The target is a threonine dehydratase from Bacillales, and the sequence used here may represent a single domain of the protein.

Target sequence: MEFSLCSFDGALPVEVTIDEDNGRYMIRKSDTSGEFFNSPFELIAWVKAHFQEDDFCDPQEFKAMISQLSEYENAS

The binder is a nanobody (VHH) of 122 residues, with this starting sequence: QVQLQESGGGSVQPGGSLTLSCAASGYTDDNINYGWFRQAPGKENEGVAAIVVATGTTTYADSVKGRFTISRDNAKDTVYLRMNSLKPEDTAIYYCASWPSNPYRIGIEYYWGQGTQVTVSS

Predicted structure:
């Protein structure tokens, strides 16, 4: 499960990765810096605490990502 | 080939206005977004405004809300950034960009113009 979103914080997209097969849970921010997590739940909590829809170029794409992450969290 | 060409940059005094234009060509798909980004000397690039072509939705960075307006002329494939109440901190190279409307796509491919200089001198 991967997302790539336009953010106002920089010229590069924000990328959110949940790769269960390789145990990779990471966020690449618009400045190319990264956040790494030990579980998908820690990543999802971080996203919900640190990102808001008005940080992103298309609020509907952000809402869709949050919905997908919440479904993932509930199914796990 | 996707091509983006900015124009309308220049020098103005604080409180002045400018309108930037971005002529787009080479697109065959209506599922695209346009945006303006800027880079000031010694600073990182930042997003300024975006428009979702499919819905007409516009969004703005907090630093420009109420002063800048993004719009699109569908007949001319041209995107505009109307900048009012300009401040010295708005001084930057402004870039037009486009990308597909698909949040599930790995590695959004941005297309960029060459940039146009905006200078607001005090």
């Amino acid at each position: 499960m991967e997302f790539s979103l336009c953010s106002f914080d920089g010229a590069l997209p924000v990328e959110v990765t949940i790769d269960e097969d390789n145990g990779r849970y990471m966020i690449r921010k618009s400045d190319t810096s990264g956040e790494f997590f030990n579980s998908p739940f820690e990543l999802i909590a971080w996203v919900k605490a640190h990102f808001q829809e008005d940080d992103f170029c298309d609020p509907q794409e952000f809402k869709a990502m949050i919905s997908q992450l919440s479904e993932y969290e509930n199914a796990s | 080939q996707v091509q983006l060409q900015e124009s309308g940059g220049g020098s103005v005094q604080p409180g002045g206005s400018l309108t930037l234009s971005c002529a787009a060509s080479g697109y065959t798909d209506d599922n695209i977004n346009y945006g303006w980004f800027r880079q000031a000397p010694g600073k990182e690039n930042e997003g300024v405004a975006a428009i979702v072509v499919a819905t007409g939705t516009t969004t703005y960075a907090d630093s420009v809300k109420g002063r800048f307006t993004i719009s699109r002329d569908n007949a001319k494939d041209t995107v505009y950034l109307r900048m009012n109440s300009l401040k010295p901190e708005d001084t930057a190279i402004y870039y037009c960009a486009s990308w597909p409307s698909n949040p599930y796509r790995i590695g959004i491919e941005y297309y960029w113009g060459q940039g146009t200089q905006v200078t607001v001198s005090s």

The site on the target includes two strand segments (E2–L5 and E15–T17), the loop C6–P13, a second loop at F56–D58, and the helical residues D54, P59, E61, A64 and Q68. Both chains are numbered sequentially, so nanobody positions do not follow an antibody numbering scheme. All structures and outcomes below come from prediction, and no affinity has been measured. Each round edits the baseline, meaning the best design so far, and is compared with it. The first baseline is the starting design, which cannot be placed on the target with confidence.

Round 1 makes the edit N102Q in CDR3, and the modelled interface improves. The nanobody now takes a defined position, in which Q102 forms a backbone hydrogen bond to target E61. Glutamine keeps the amide of asparagine and adds a methylene, but a backbone bond does not require that extra reach, so the contact alone does not explain the gain. N102Q is carried forward.

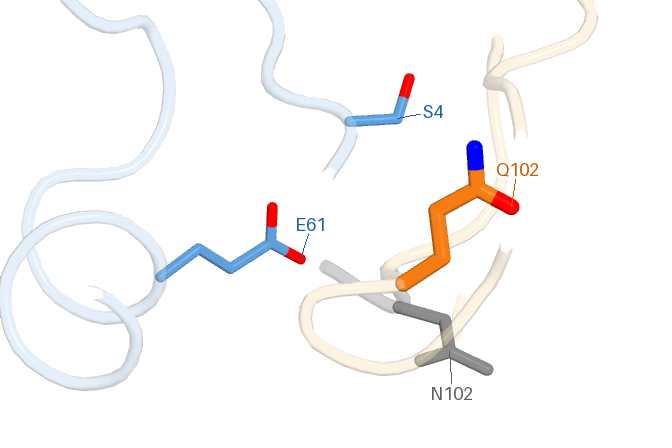
Binder edit N102Q near target S4 and E61, with the old side chain in gray, the new one in orange and target residues in blue. Dashes in these pictures mark polar contacts in a single prediction; the text counts only contacts that most of the models share.

Round 2 tests W99F/Y104L, both in CDR3, and scores far below the baseline. Before the edits, W99 rests against target C6 and C57, bridging the two loops, while Y104 lies against target Q68. Afterwards there is no reliable binding mode. Each replacement is smaller and lacks a polar group of the original, so lost surface coverage is a plausible cause, although the two edits cannot be separated. Both are discarded.

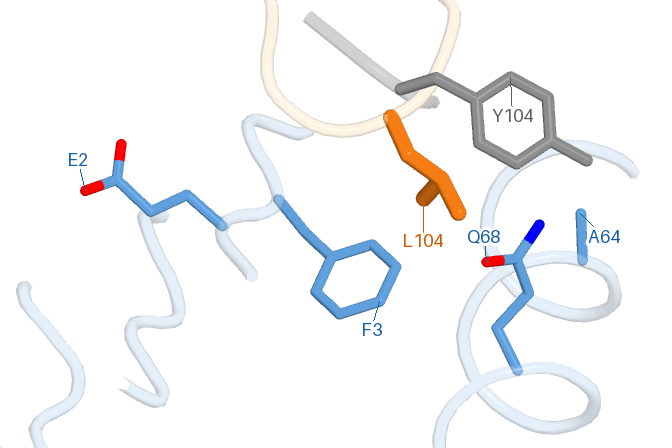
Binder edit Y104L, with target E2, F3, A64 and Q68.

In round 3, the CDR3 pair P100E/I108L comes out ahead in the prediction. Position 100 has no persistent contact with the target as either proline or glutamate. L108 does what I108 did, forming a backbone hydrogen bond to target S4 and packing against S4, L5, C6 and P13. Elsewhere, binder Y104 loses contact with target Q68, binder I106 leaves target E2, and binder D62 approaches the similarly charged target D54. None of this accounts for the gain. Removing a proline or a β-branched residue might let the loop settle more comfortably, and both edits join the baseline.

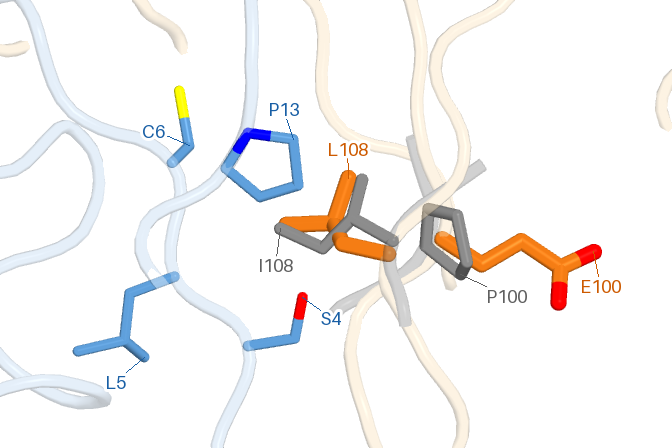
Binder edits I108L and P100E, with target S4, L5, C6 and P13.

Round 4 introduces V52I in CDR2, which is predicted to be helpful. Valine and isoleucine both pack against target D58, so the partner is unchanged. Isoleucine is larger by one carbon and may fill the space beside that residue more completely. The edit is retained.

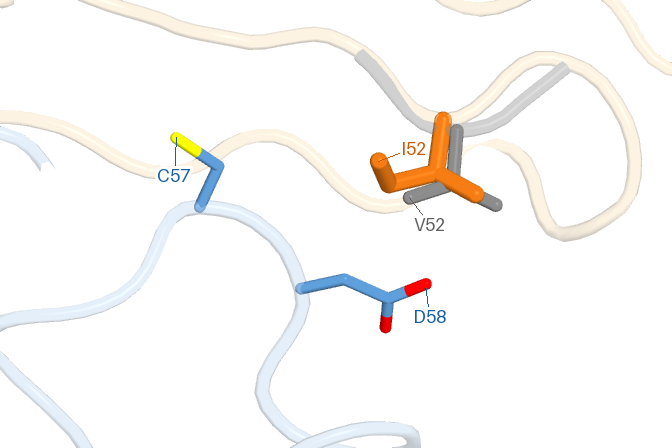
Binder edit V52I beside target C57 and D58.

With Y110W in round 5, the modelled interface deteriorates sharply. In the baseline, this CDR3 tyrosine sits against target C6, A11, L12 and P13, a largely nonpolar part of the first loop. The tryptophan variant has no dependable placement. Tryptophan is also aromatic, but its wider double ring may be too bulky for the space. Y110 stays.

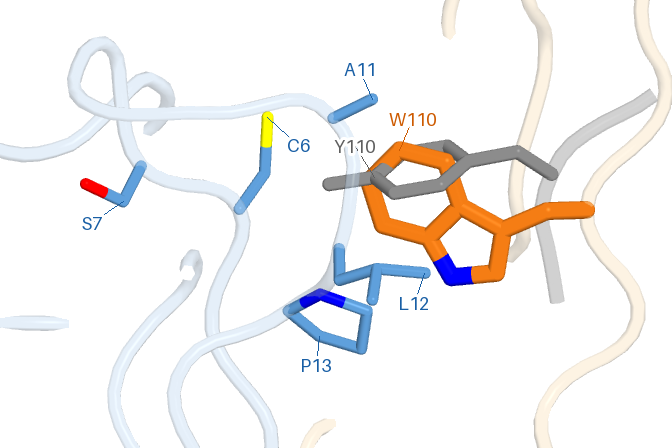
Binder edit Y110W among target C6, S7, A11, L12 and P13.

Round 6 combines I52W in CDR2 with L108N in CDR3 and is predicted to bind much more weakly. The baseline has I52 against target D58, and L108 against S4, L5, C6 and P13 with its backbone bonded to S4. The variant cannot be positioned confidently. Tryptophan could crowd the surface at D58, and asparagine puts a polar amide on a mostly hydrophobic patch. Either could be responsible, and neither is kept.

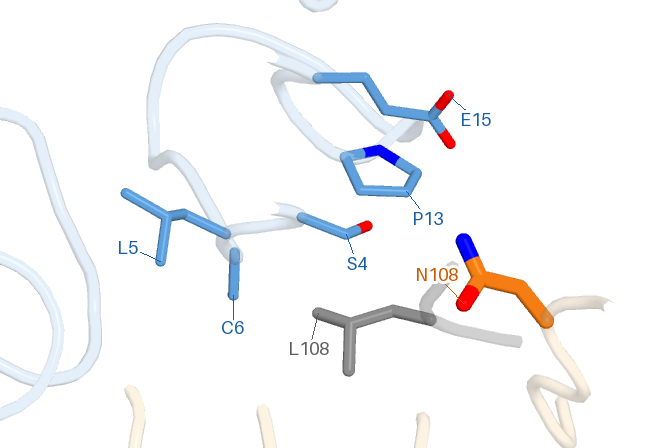
Binder edit L108N, laid onto the earlier design's pose, with target S4, L5, C6, P13 and E15.

Round 7 pairs T57D in CDR2 with S101N in CDR3, and the variant falls far behind in the prediction. Binder T57 only grazes target P59, and D57 has no consistent partner. Position 101 brushes target E61 as either serine or asparagine. The like-charge approach of binder D62 to target D54 also disappears, which should if anything help. These small changes do not explain so large a drop, though an added carboxylate may be unwelcome near the acidic target residues D58 and E61. The baseline is unchanged.

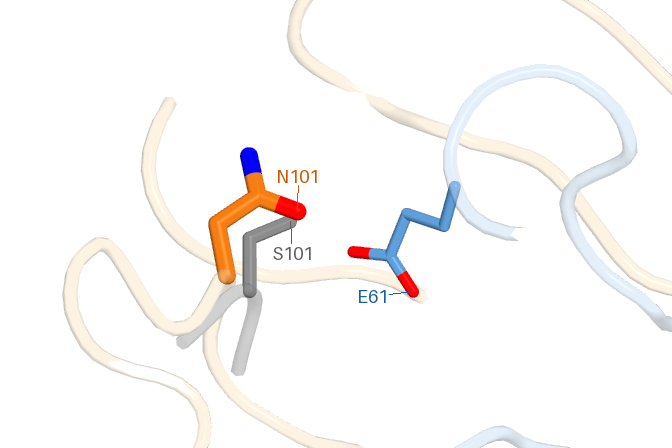
Binder edit S101N next to target E61.

Round 8 applies N33R in CDR1 and I106L in CDR3, and the design is predicted to bind more tightly. Neither original residue has a lasting contact with the target. R33 now forms salt bridges with target D58 and E61, its long, positively charged side chain complementing this acidic patch. L106 packs against target E2 and E15, where the aliphatic stems of glutamate can offer a surface to leucine.

Neighbouring binder residues also engage: S101 hydrogen-bonds to target E61, and P103 packs on E61 while making a backbone-to-backbone hydrogen bond with target S4. CDR3 appears to seat more fully, but the gain cannot be assigned to either edit alone. Both are carried forward.

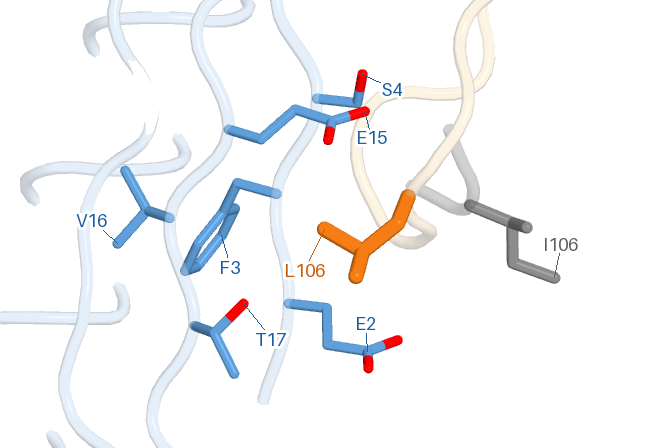
Binder edit I106L, with target E2, F3, S4, E15, V16 and T17.

In round 9, T59A/L106Q scores below the new baseline. Binder T59, in CDR2, packs against target F8, C57 and P59 and hydrogen-bonds to the backbone of C57. Alanine still touches F8 and P59 but gives up both the packing and the bond at C57. Q106 stays on target E2 and exchanges the packing on E15 for a hydrogen bond to T17. The new bond apparently does not make up for what the pair loses, and the edits are dropped.

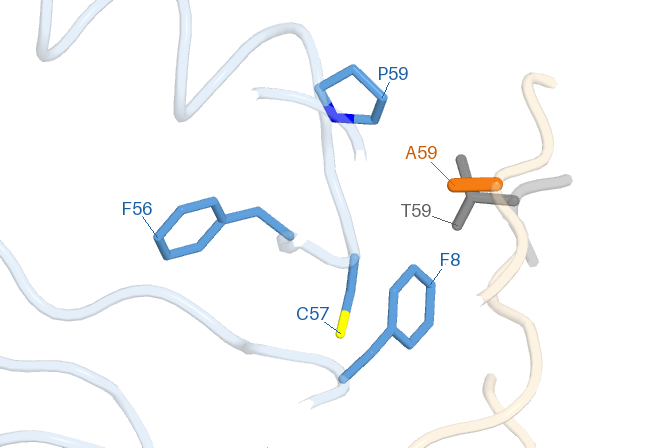
Binder edit T59A, with target F8, F56, C57 and P59.

Round 10 removes the hydroxyl from two CDR3 tyrosines with Y104F/Y110F, which is predicted to be harmful. In the current baseline, Y104 packs against target F3 and Q68 and hydrogen-bonds to Q68. F104 keeps that packing and also reaches A64, but cannot make the bond. F110 retains target C6 while losing the contacts that tyrosine makes with A11, L12 and P13. The loss could come from either position, and both tyrosines remain.

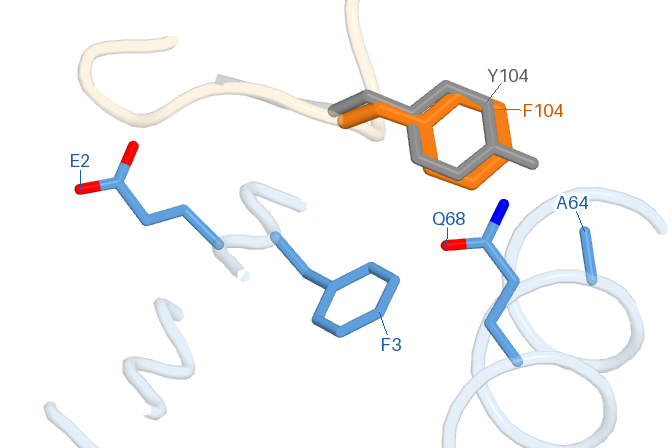
Binder edit Y104F, with target E2, F3, A64 and Q68.

Round 11 tests Y110D alone, and it scores far below the baseline. The tyrosine's packing against target C6, A11, L12 and P13 gives way to a complex with no well-defined arrangement. Aspartate is short and charged, so it would cover little of this nonpolar patch and would be costly to bury there. It is rejected.

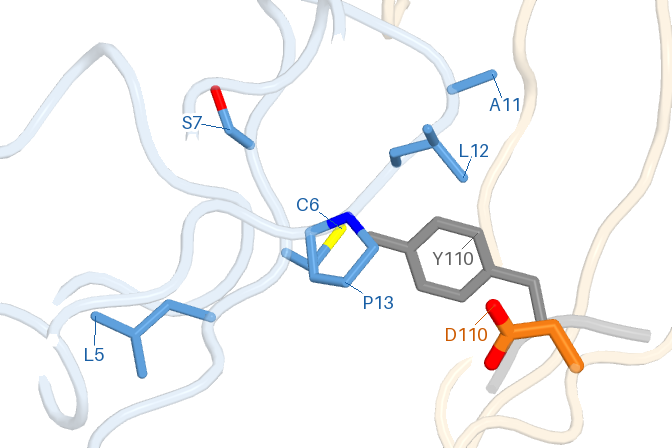
Binder edit Y110D, laid onto the earlier design's pose, with target L5, C6, S7, A11, L12 and P13.

The single edit T59D in round 12 is predicted to be very harmful. Threonine provides packing against target F8, C57 and P59 together with a hydrogen bond to the C57 backbone, whereas the aspartate variant has no trustworthy pose. A carboxylate cannot stand in for the hydroxyl as a hydrogen-bond donor, and it would place a charge against a phenylalanine and a proline. That mismatch is a likely cause, and T59 is kept.

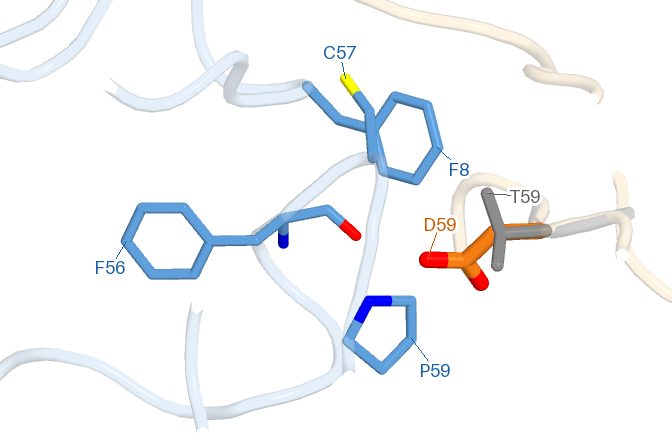
Binder edit T59D, laid onto the earlier design's pose, with target F8, F56, C57 and P59.

Round 13 makes the edits L106A/Y110W, and the modelled interface deteriorates severely. With the baseline residues, L106 covers target E2 and E15 and Y110 lies on the C6–P13 loop. The variant is no longer placed with confidence. Y110W had the same effect by itself in round 5, on an earlier baseline, so this result says little about alanine at 106. Neither edit is adopted.

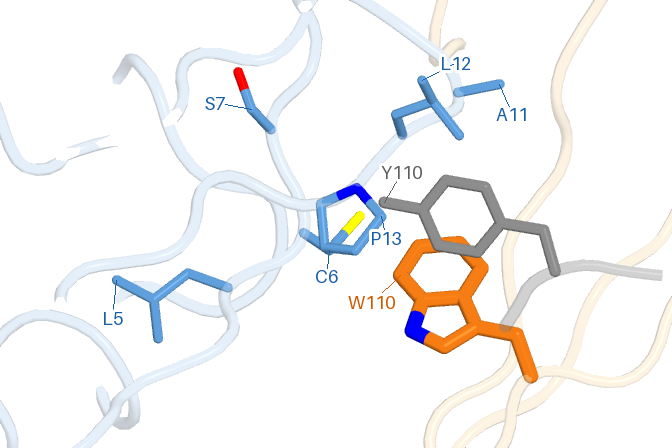
Binder edit Y110W, with target L5, C6, S7, A11, L12 and P13.

In round 14, S101Y/G107R in CDR3 comes out behind in the prediction. Y101 packs on target E61 in place of the serine's hydrogen bond. G107 makes a backbone hydrogen bond to target E15, whereas R107 packs on E15 and forms a salt bridge with it, but also comes close to the positive charge of target R28.

The backbone bond between binder P103 and target S4 is lost. Binder D62 and K65 also lose their contacts with target D54, a like-charge approach and a salt bridge respectively. The larger side chains may shift the nanobody enough to outweigh the new ion pair. The baseline stands.

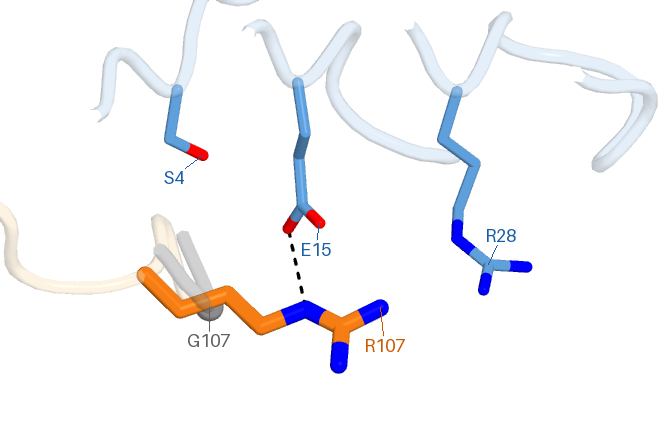
Binder edit G107R, with target S4, E15 and R28.

Round 15 tries S101G/Y110S and is predicted to bind far more weakly. Glycine removes the hydroxyl available for bonding to target E61, and serine removes the ring that lies against target C6, A11, L12 and P13. No convincing binding mode remains. Added loop flexibility and reduced nonpolar coverage could both contribute, and the pair is discarded.

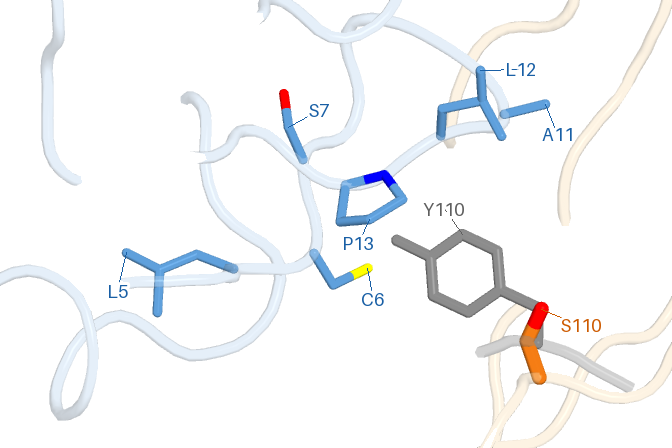
Binder edit Y110S, laid onto the earlier design's pose, with target L5, C6, S7, A11, L12 and P13.

Round 16 restores the starting residue with L108I, and the variant scores far below the baseline. L108 here packs against target S4, C6 and P13 and makes a backbone hydrogen bond to S4. I108 touches S4, L5 and P13, but loses both C6 and the backbone bond, and binder Y110 also loses contact with target L12. The two side chains are isomers, which points to shape: branching next to the backbone may hinder a close approach to the strand in this design. The result suggests that leucine contributed to the gain in round 3, although the surrounding sequence has since changed. L108 is retained.

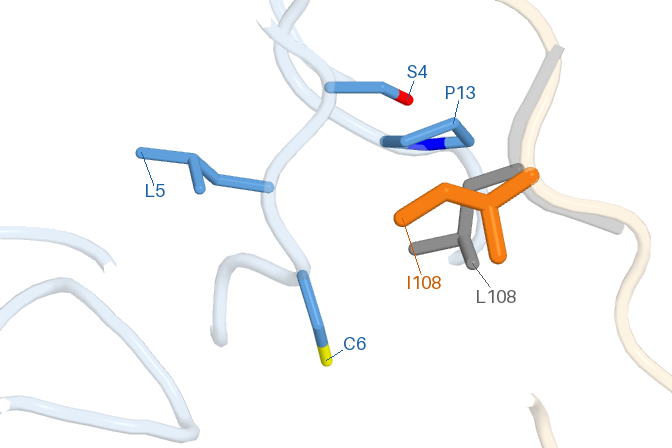
Binder edit L108I, with target S4, L5, C6 and P13.

For round 17, Y104R/Y110G is predicted to be strongly harmful. The baseline tyrosines engage separate parts of the target, Y104 at F3 and Q68 and Y110 along the C6–P13 loop. With a flexible, charged side chain at the first and none at the second, the nanobody has no reliable placement. The individual costs are unresolved, and both edits are rejected.

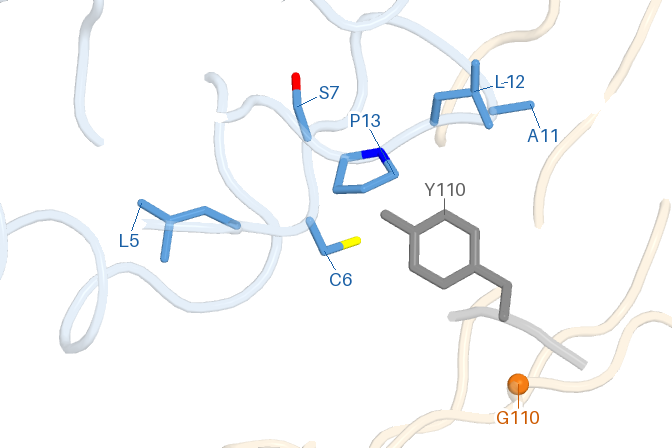
Binder edit Y110G, laid onto the earlier design's pose, with target L5, C6, S7, A11, L12 and P13.

Round 18 tests T59V/L106H, which ends up far behind in the prediction. Valine resembles threonine in shape and preserves the packing on target F8, C57 and P59, but has no hydroxyl to bond to the C57 backbone. H106 makes no sustained contact, giving up the leucine's packing on target E2 and E15. Binder A50 also leaves target F8, binder K65 loses its salt bridge with target D54, and binder P103 loses its backbone bond to target S4. The disturbance extends across the interface and cannot be traced to one edit. Neither is carried forward.

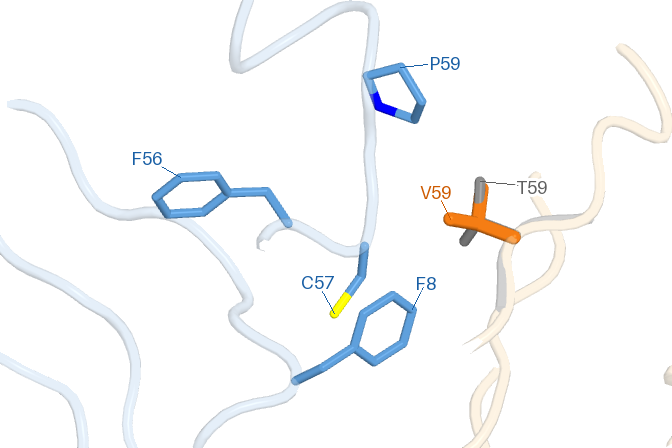
Binder edit T59V, with target F8, F56, C57 and P59.

Round 19 makes the single edit Y110L, which is predicted to be harmless, scoring about level with the baseline. Leucine only skims target C6 and A11, where tyrosine packs against these residues as well as L12 and P13. The contacts do not explain why so little is lost. Taken with the other variants, the result suggests that position 110 needs a moderately sized, largely hydrophobic side chain more than it needs an aromatic ring. With no gain from the edit, Y110 stays.

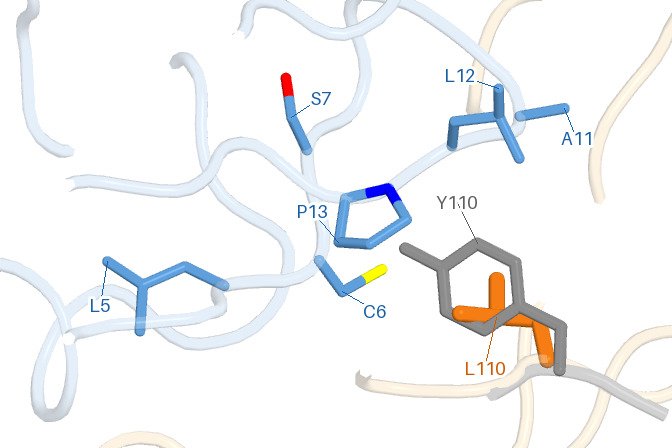
Binder edit Y110L, with target L5, C6, S7, A11, L12 and P13.

The best design overall is the one from round 8, carrying N33R/V52I/P100E/N102Q/I106L/I108L. It scores far above the starting design, and its predicted interface is confident.

Final sequence: QVQLQESGGGSVQPGGSLTLSCAASGYTDDNIRYGWFRQAPGKENEGVAAIIVATGTTTYADSVKGRFTISRDNAKDTVYLRMNSLKPEDTAIYYCASWESQPYRLGLEYYWGQGTQVTVSS

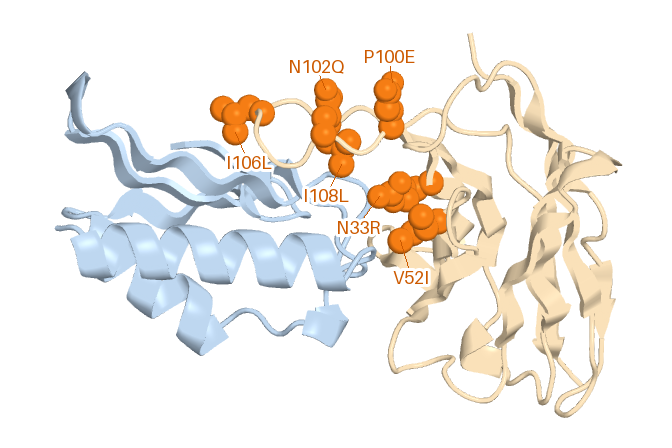
The whole final complex, with the target in pale blue, the binder in pale orange and the side chains that differ from the start as orange spheres.

Against this target, the predictions favor a CDR3 that lies close along the strands, with backbone hydrogen bonds from binder P103 and L108 to target S4 and from binder G107 to target E15. The clearest side-chain preferences come from single edits. Position 108 favors leucine over isoleucine, and position 52 favors isoleucine over valine against target D58. Position 110 accepts tyrosine or leucine beside the nonpolar C6–P13 loop, but not bulky tryptophan or charged aspartate. Position 59 favors threonine over aspartate, probably because it combines packing with a hydrogen bond to the target C57 backbone.

Paired edits give less certain support to arginine at 33 facing target D58 and E61, tryptophan at 99 across target C6 and C57, a small serine at 101 bonding to target E61, tyrosine at 104 against target F3 and Q68, and leucine at 106 over target E2 and E15. Framework residues complete the modelled interface, although none is edited here: binder F37, N45 and W112 pack on target A11, binder G47 and A61 engage target F8, and binder K65 pairs with target D54. The predictions argue against placing acidic side chains on the nonpolar patches, stripping side chains from the main packing positions, or adding bulk that trades away backbone hydrogen bonds, even when a salt bridge is gained.